# Nanobody design review: reactive intermediate/imine deaminase

The target was a bacterial reactive intermediate/imine deaminase.

Target sequence: MEEKHAFQTDKAAITGGPYSQAIIHNGLIYTSGQGAIDPKTNQISLGTIEEESKLAMENLRIILEEAGSSLDKVLKVTVYLIDMREYGRFNEVYKKFFEKNPPARTCVQAAKLPFGARVEIDVIACV

Starting nanobody (numbered sequentially, like the target): EVQLVESGGGLVQPGRSLTLSCAASGFTFSSYVMGWYRQAPGKQRELVAAIWDRITLYADSVKGRFTISRDNAKNSIYLQMNSLRPEDTALYYCAKISDLDIDPDDTDEDNYWGQGTQVTVSS

In silico complex, binder last:
Amino acid sequence: MEEKHAFQTDKAAITGGPYSQAIIHNGLIYTSGQGAIDPKTNQISLGTIEEESKLAMENLRIILEEAGSSLDKVLKVTVYLIDMREYGRFNEVYKKFFEKNPPARTCVQAAKLPFGARVEIDVIACV
Amino acid sequence: EVQLVESGGGLVQPGRSLTLSCAASGFTFSSYVMGWYRQAPGKQRELVAAIWDRITLYADSVKGRFTISRDNAKNSIYLQMNSLRPEDTALYYCAKISDLDIDPDDTDEDNYWGQGTQVTVSS
């Protein structure tokens, strides 16, 4: 049984808690939830669902690319929205990141997200 | 017992800078989100800045002017306040934030608070 590997890059938002930015095991990468944290400053940058979704997806893309993966290798996306009424607006941003063969996705409404964020997203991808 | 002791407040002219400090004791400092709140006369206490490790959150009114930092070895947080304005006048409180569930629009009654340090910005 191969041991899991923690992966991190300082080019995406860092973790602030007791968890890894991502874990690599058996050819798969599992990211932590990504949100509206500016990867250049590590400041939380709350805004519209469009602004927060773009930033969350950009952090995911950076993590995947730095690990030798890419968005086109994503298998599963999990999306947490604070307000499901923003689902359509979220999708308009999201679809720009997955134009071909989009991954499987679950989207649910959360009661709260850290720091009052509107969206948090994690992925599983091939490496 | 949780203790939070703020210092560094004072009277300053607009455009000047101050640094606030908060010394904490009575809990595992590195495990908690810490923050600065302020309360102007006749207003509700509001979040100014919060920090967990190196991830930060700022109120819109202070972004680009204020910087929160923490030193886990000294059990302390700091607030560097630059380009101070009269509207920054308030009693500034250090807070141990009870959960990771910080909402900038929410007043968390479960926080532990210091006594506060007064910042007055006037000519």

Every structure and binding change described here was computed, not measured.

## CDR2 and the target's loops

For the first candidate, I55S with Y58L, the predicted binding verdict was strongly unfavorable. In the starting binder, I55 lay against the target's I14, I37 and I44, and Y58 against its Q43. The candidate could not be placed reliably, so its contacts were unknown, though a small polar serine seemed a poor partner for three isoleucines. The starting design remained the running best.

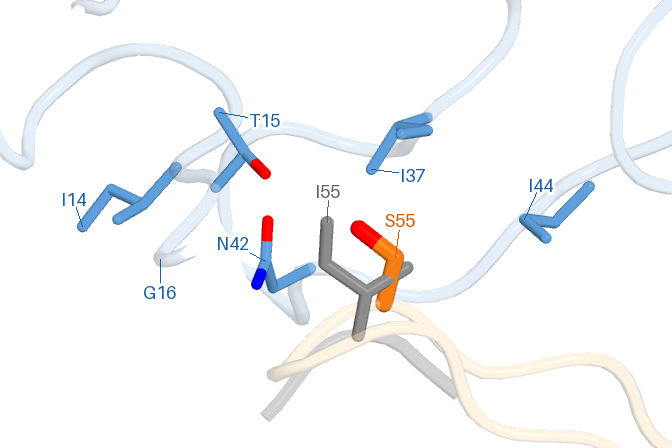
Binder I55S near target I14, I37 and I44, with the old side chain in gray, the new one in orange and target residues in blue. Only one of the repeated predictions is pictured each time, with dashes for its possible hydrogen bonds; the text counts only contacts that most of the models share.

W52D with D53L was worth a look, because it impaired predicted binding. The binder's W52 had covered target G16 and G17 and hydrogen-bonded to the G16 backbone, while D53 also touched G16. Glycines leave backbone exposed for a flat ring to rest on, so losing tryptophan may have mattered, but no trustworthy pose emerged to check this. The pair was dropped.

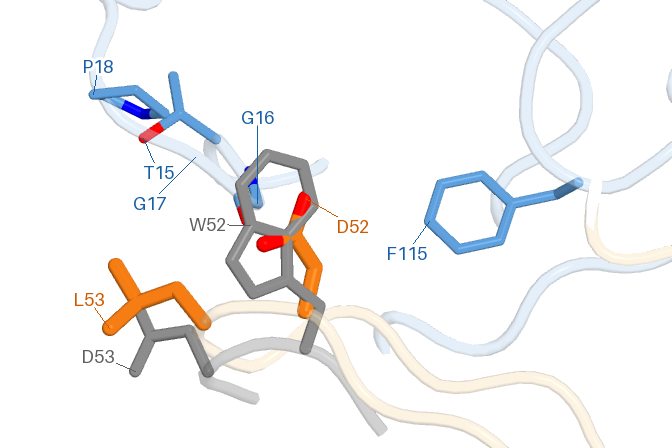
Binder W52D and D53L beside target T15, G16, G17 and P18.

With A50V and W52M adopted, the target was expected to be held more tightly. Binder A50 had made no consistent contact, whereas valine reached target F115. Methionine gave up the hydrogen bond and the G17 contact, but kept G16 and also met F115. Elsewhere, binder V33 gained F115 and binder L57 gained target L46. A nonpolar cluster around the phenyl ring plausibly explained the gain, and the pair entered the running best.

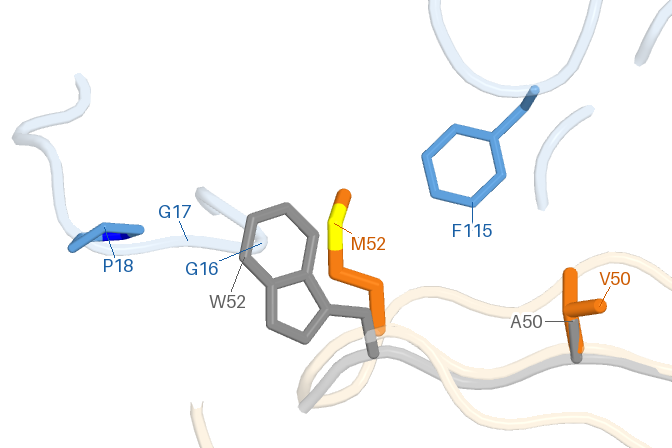
Binder A50V and W52M with target G16, G17 and F115.

For L57M, the computed verdict was about neutral. Methionine kept leucine's contacts with target I44 and L46 and extended to F115. The extra reach brought no clear benefit, perhaps because a more flexible chain costs more to hold in place, and L57 stayed.

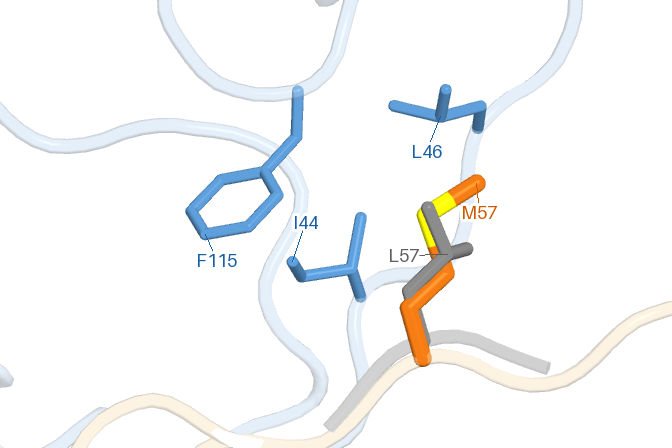
Binder L57M among target I44, L46 and F115.

## Contacts across the CDRs

Y58H with D101W merited attention, because it weakened modelled binding. Histidine only grazed target Q43, where tyrosine had rested. In CDR3, tryptophan still lay against target K112 but could not replace aspartate's salt bridge. Binder I55 gained target G16, while binder V33 and L100 lost F115 and P114, respectively. Either substitution could have been responsible, and neither was kept.

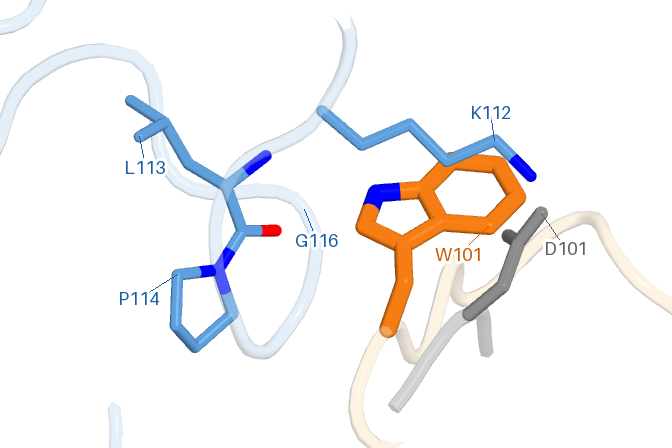
Binder D101W near target K112, L113 and P114.

Had V33Y and I55F been adopted, the predicted hold on the target would have been far weaker. Binder V33, in CDR1, had touched target F115, and I55 had fitted against the target's three isoleucines. Aromatic rings may have been too bulky for one or both sites, but the model gave no dependable arrangement to inspect.

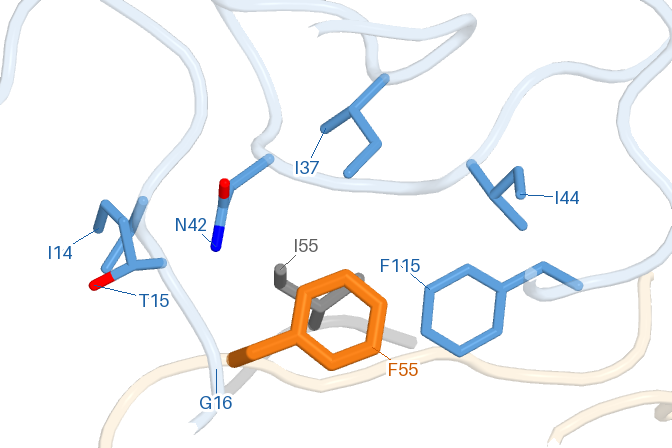
Binder I55F with target I14, I37 and I44.

## CDR2 along the target's backbone

Looking at M52W with D53N, the predicted verdict was favorable. With V50 now present, tryptophan recovered its hydrogen bond to target G16 and its cover of G17, while also touching F115. Binder D53 had only brushed target I14, T15 and G16; asparagine settled against G16 and hydrogen-bonded to the T15 backbone. Both new side chains can donate hydrogen bonds, which probably suited this exposed backbone. Both joined the running best.

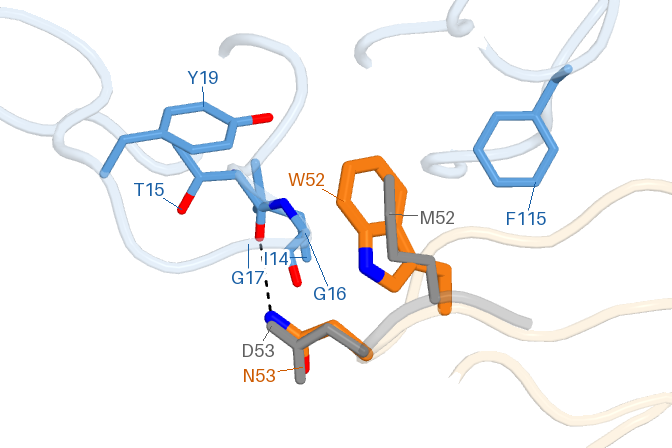
Binder M52W and D53N beside target T15, G16, G17 and F115.

I55L with T56V deserved a look, because it reduced predicted binding. Leucine kept target I14 and I37 but traded I44 for N42. Valine preserved the main-chain hydrogen bonds to target N42 and I44 and added contact with Q43. Since that pairing survived, the changed branching at position 55 was a plausible cause, though it was not tested alone. Both were set aside.

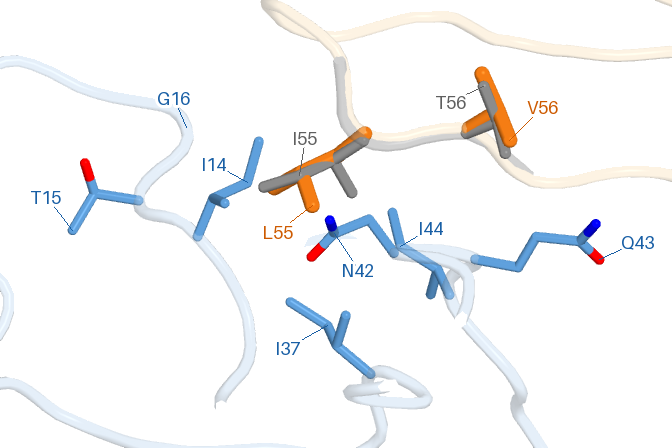
Binder I55L and T56V with target I14, I37, N42, Q43 and I44.

## CDR3 and the surface around target K112

With D103T adopted, the model had the target held more tightly. Neither aspartate nor threonine at this CDR3 position touched the target consistently, so the contacts did not explain the result. An effect on loop shape or local charge was possible. T103 was carried into the running best.

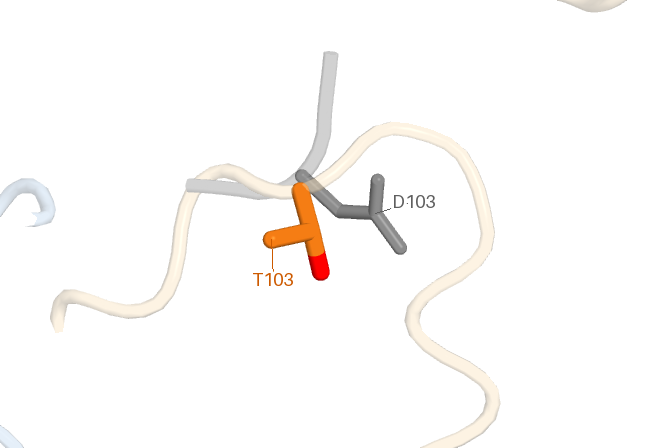
Binder D103T, with no target residue close enough to be drawn.

On S98P with D101Y, the computed verdict was unfavorable. Binder position 98 made no lasting contact before or after. Tyrosine lay against target K112 and G116, but the salt bridge disappeared, as did binder V33's contact with target F115. Proline might also have constrained the loop, and the pair was not retained.

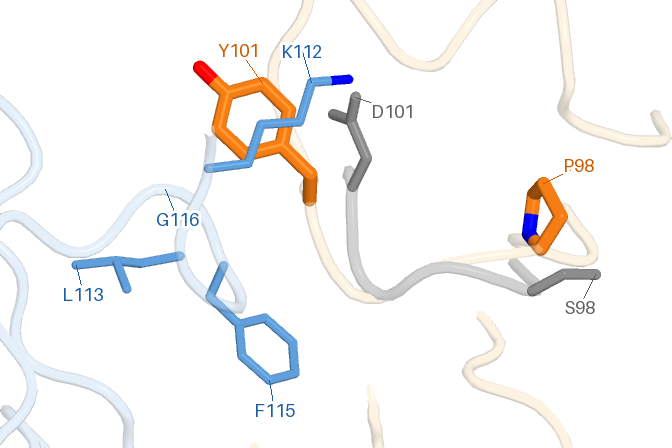
Binder S98P and D101Y with target K112, F115 and G116.

D101Y with D105Y was of interest, because it impaired modelled binding. Binder position 105 had no steady contact in either form, and Y101 again exchanged the salt bridge for contact with target G116, while binder V33 lost F115. Binder D99 formed its own bridge to target K112, apparently without making up the loss. The running best was unchanged.

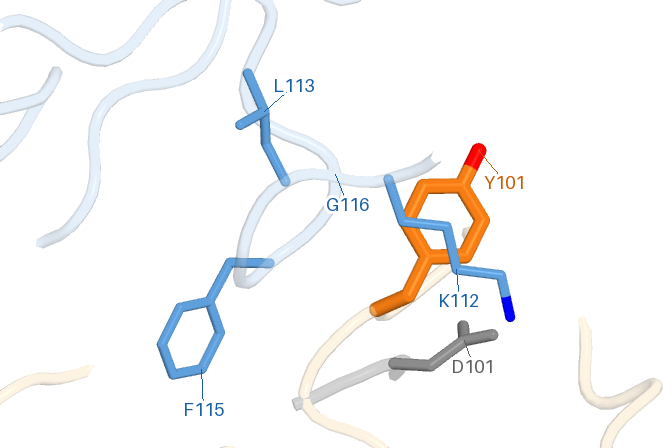
Binder D101Y beside target K112, L113, F115 and G116.

Had D101Y been adopted alone, the target would have been held more weakly, according to the prediction. The same salt bridge and V33 contact were lost, and the same G116 contact was gained. Tyrosine was therefore enough to cause a setback, suggesting that extra aromatic surface was worth less here than a negative charge facing the target's lysine.

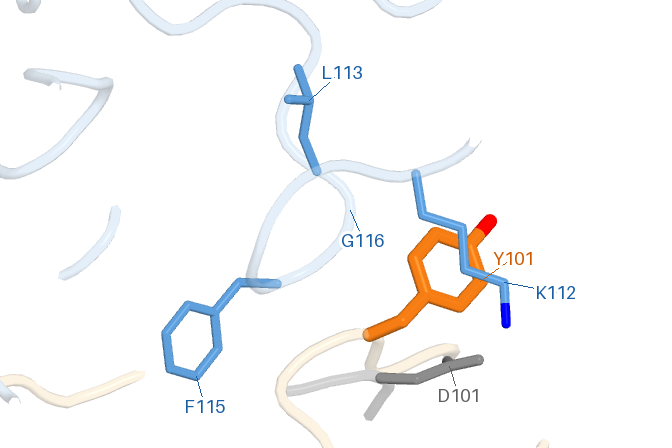
The single binder substitution D101Y near target K112 and G116.

## The target's glycine loop and its K112–F115 stretch

For the reversal N53D, the predicted verdict was unfavorable. Aspartate lost the hydrogen bond to the target's T15 backbone and merely skimmed I14, T15 and G16. The two side chains are nearly the same size, which pointed to asparagine's neutral, hydrogen-donating amide as the useful feature. This isolated a contribution from N53, which stayed.

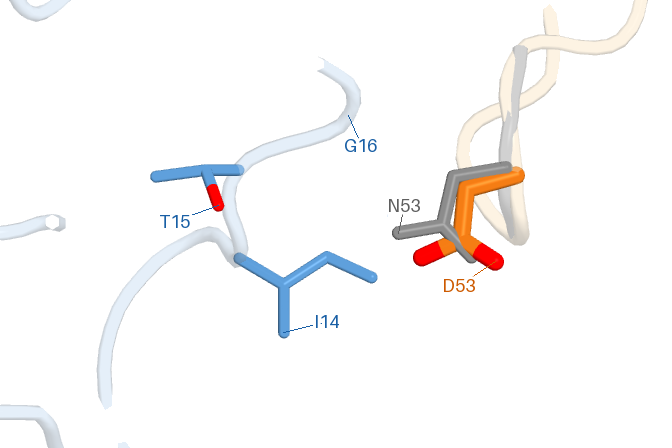
Binder N53D beside target I14, T15 and G16.

V50A with D101V warranted a look, because it greatly impaired predicted binding. Alanine no longer reached target F115, and binder V33 lost that ring too. Valine at 101 touched target K112 but had no charge to pair with it. Disturbing both sites may have accounted for the size of the drop, and neither substitution was kept.

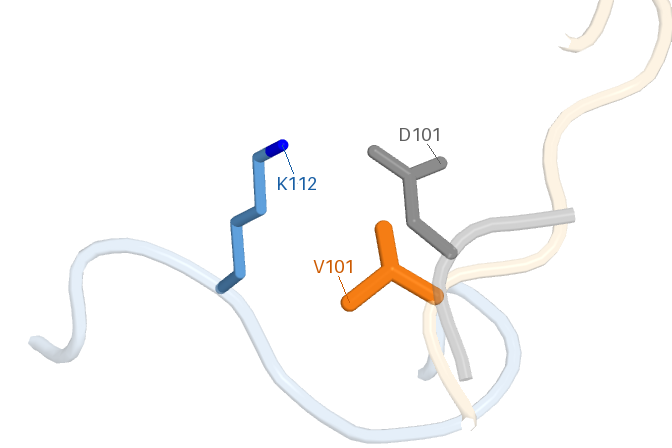
Binder D101V next to target K112.

Had N53H been adopted, a weaker hold on the target was expected. Histidine still rested on target G16 but made no hydrogen bond to T15. Histidine can donate such bonds, so the result suggested that asparagine's reach and geometry mattered as well as its polarity.

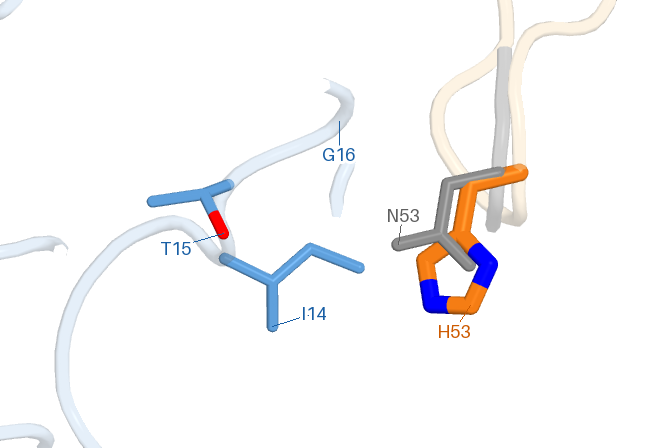
Binder N53H with target I14, T15 and G16.

Looking at W52S with L57F, the modelled verdict was strongly unfavorable. In the running best, W52 spanned target G16, G17, Y19 and F115. Serine kept the G16 hydrogen bond but lay against F115 alone, while phenylalanine at 57 retained target I44 and L46. Binder V33 lost F115, although I55 gained G16 and D99 bridged to target K112. The hydrogen bond seemed no substitute for tryptophan's broad ring, though F57 may have shared the blame. Both were dropped.

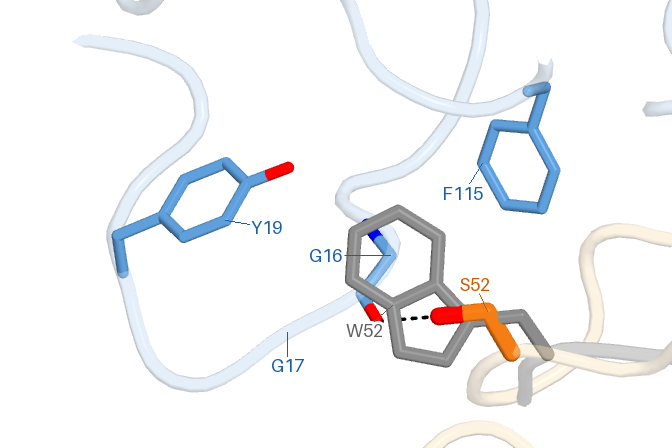
Binder W52S among target G16, G17, Y19 and F115.

Y58S with D101Q was worth examining, because it sharply weakened predicted binding. Serine fell short of target Q43, and binder L57 lost target L46. Glutamine stayed against target K112 and hydrogen-bonded to the L113 backbone, but the salt bridge was gone. The new bond apparently could not offset the combined losses, and the running best stood.

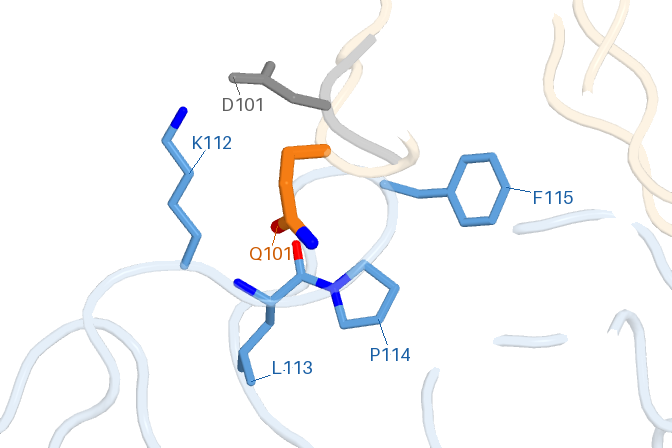
Binder D101Q near target K112, L113, P114 and F115.

## The whole interface

The best design overall carried A50V, D53N and D103T, with the original W52 restored. It was predicted to bind far better than the start, and its interface was modelled with confidence.

Final nanobody: EVQLVESGGGLVQPGRSLTLSCAASGFTFSSYVMGWYRQAPGKQRELVAVIWNRITLYADSVKGRFTISRDNAKNSIYLQMNSLRPEDTALYYCAKISDLDITPDDTDEDNYWGQGTQVTVSS

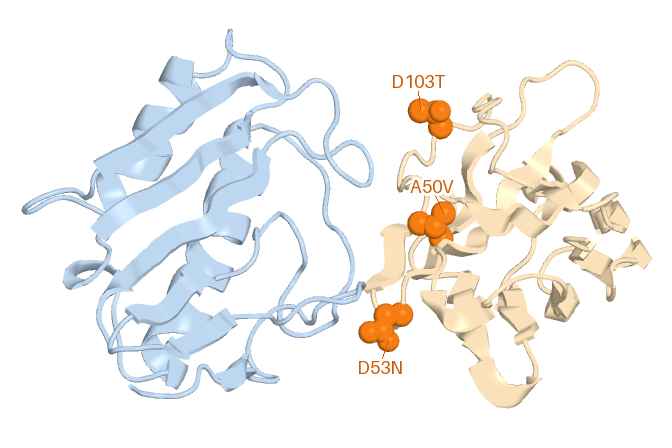
The final complex, with the target in pale blue, the binder in pale orange and side chains that differ from the start as orange spheres.

The predictions favored a binder led by CDR2. Against the target's T15–G17 backbone, they preferred the broad ring of W52 and the neutral amide of N53. The target's I14, I37 and I44 were best served by a branched nonpolar I55, with binder R54 alongside on I14 and the T56 main chain paired to N42 and I44. Binder L57 covered target I44 and L46, where methionine did about as well, and the ring of Y58 met target Q43.

Target F115 favored nonpolar neighbors, supplied by binder V33, V50, W52, L100 and I102, with L100 also pairing to its backbone. Target K112 favored the acidic D101, since every candidate that replaced it fared worse. Threonine was preferred to aspartate at binder position 103, for no reason visible in the contacts.

The clearest substitutions to avoid were aspartate or histidine at binder position 53 and tyrosine at 101, each tested alone. On the weaker evidence of pairs, the predictions also discouraged small polar residues at 52, reshaping I55, enlarging V33, and shrinking V50 or Y58.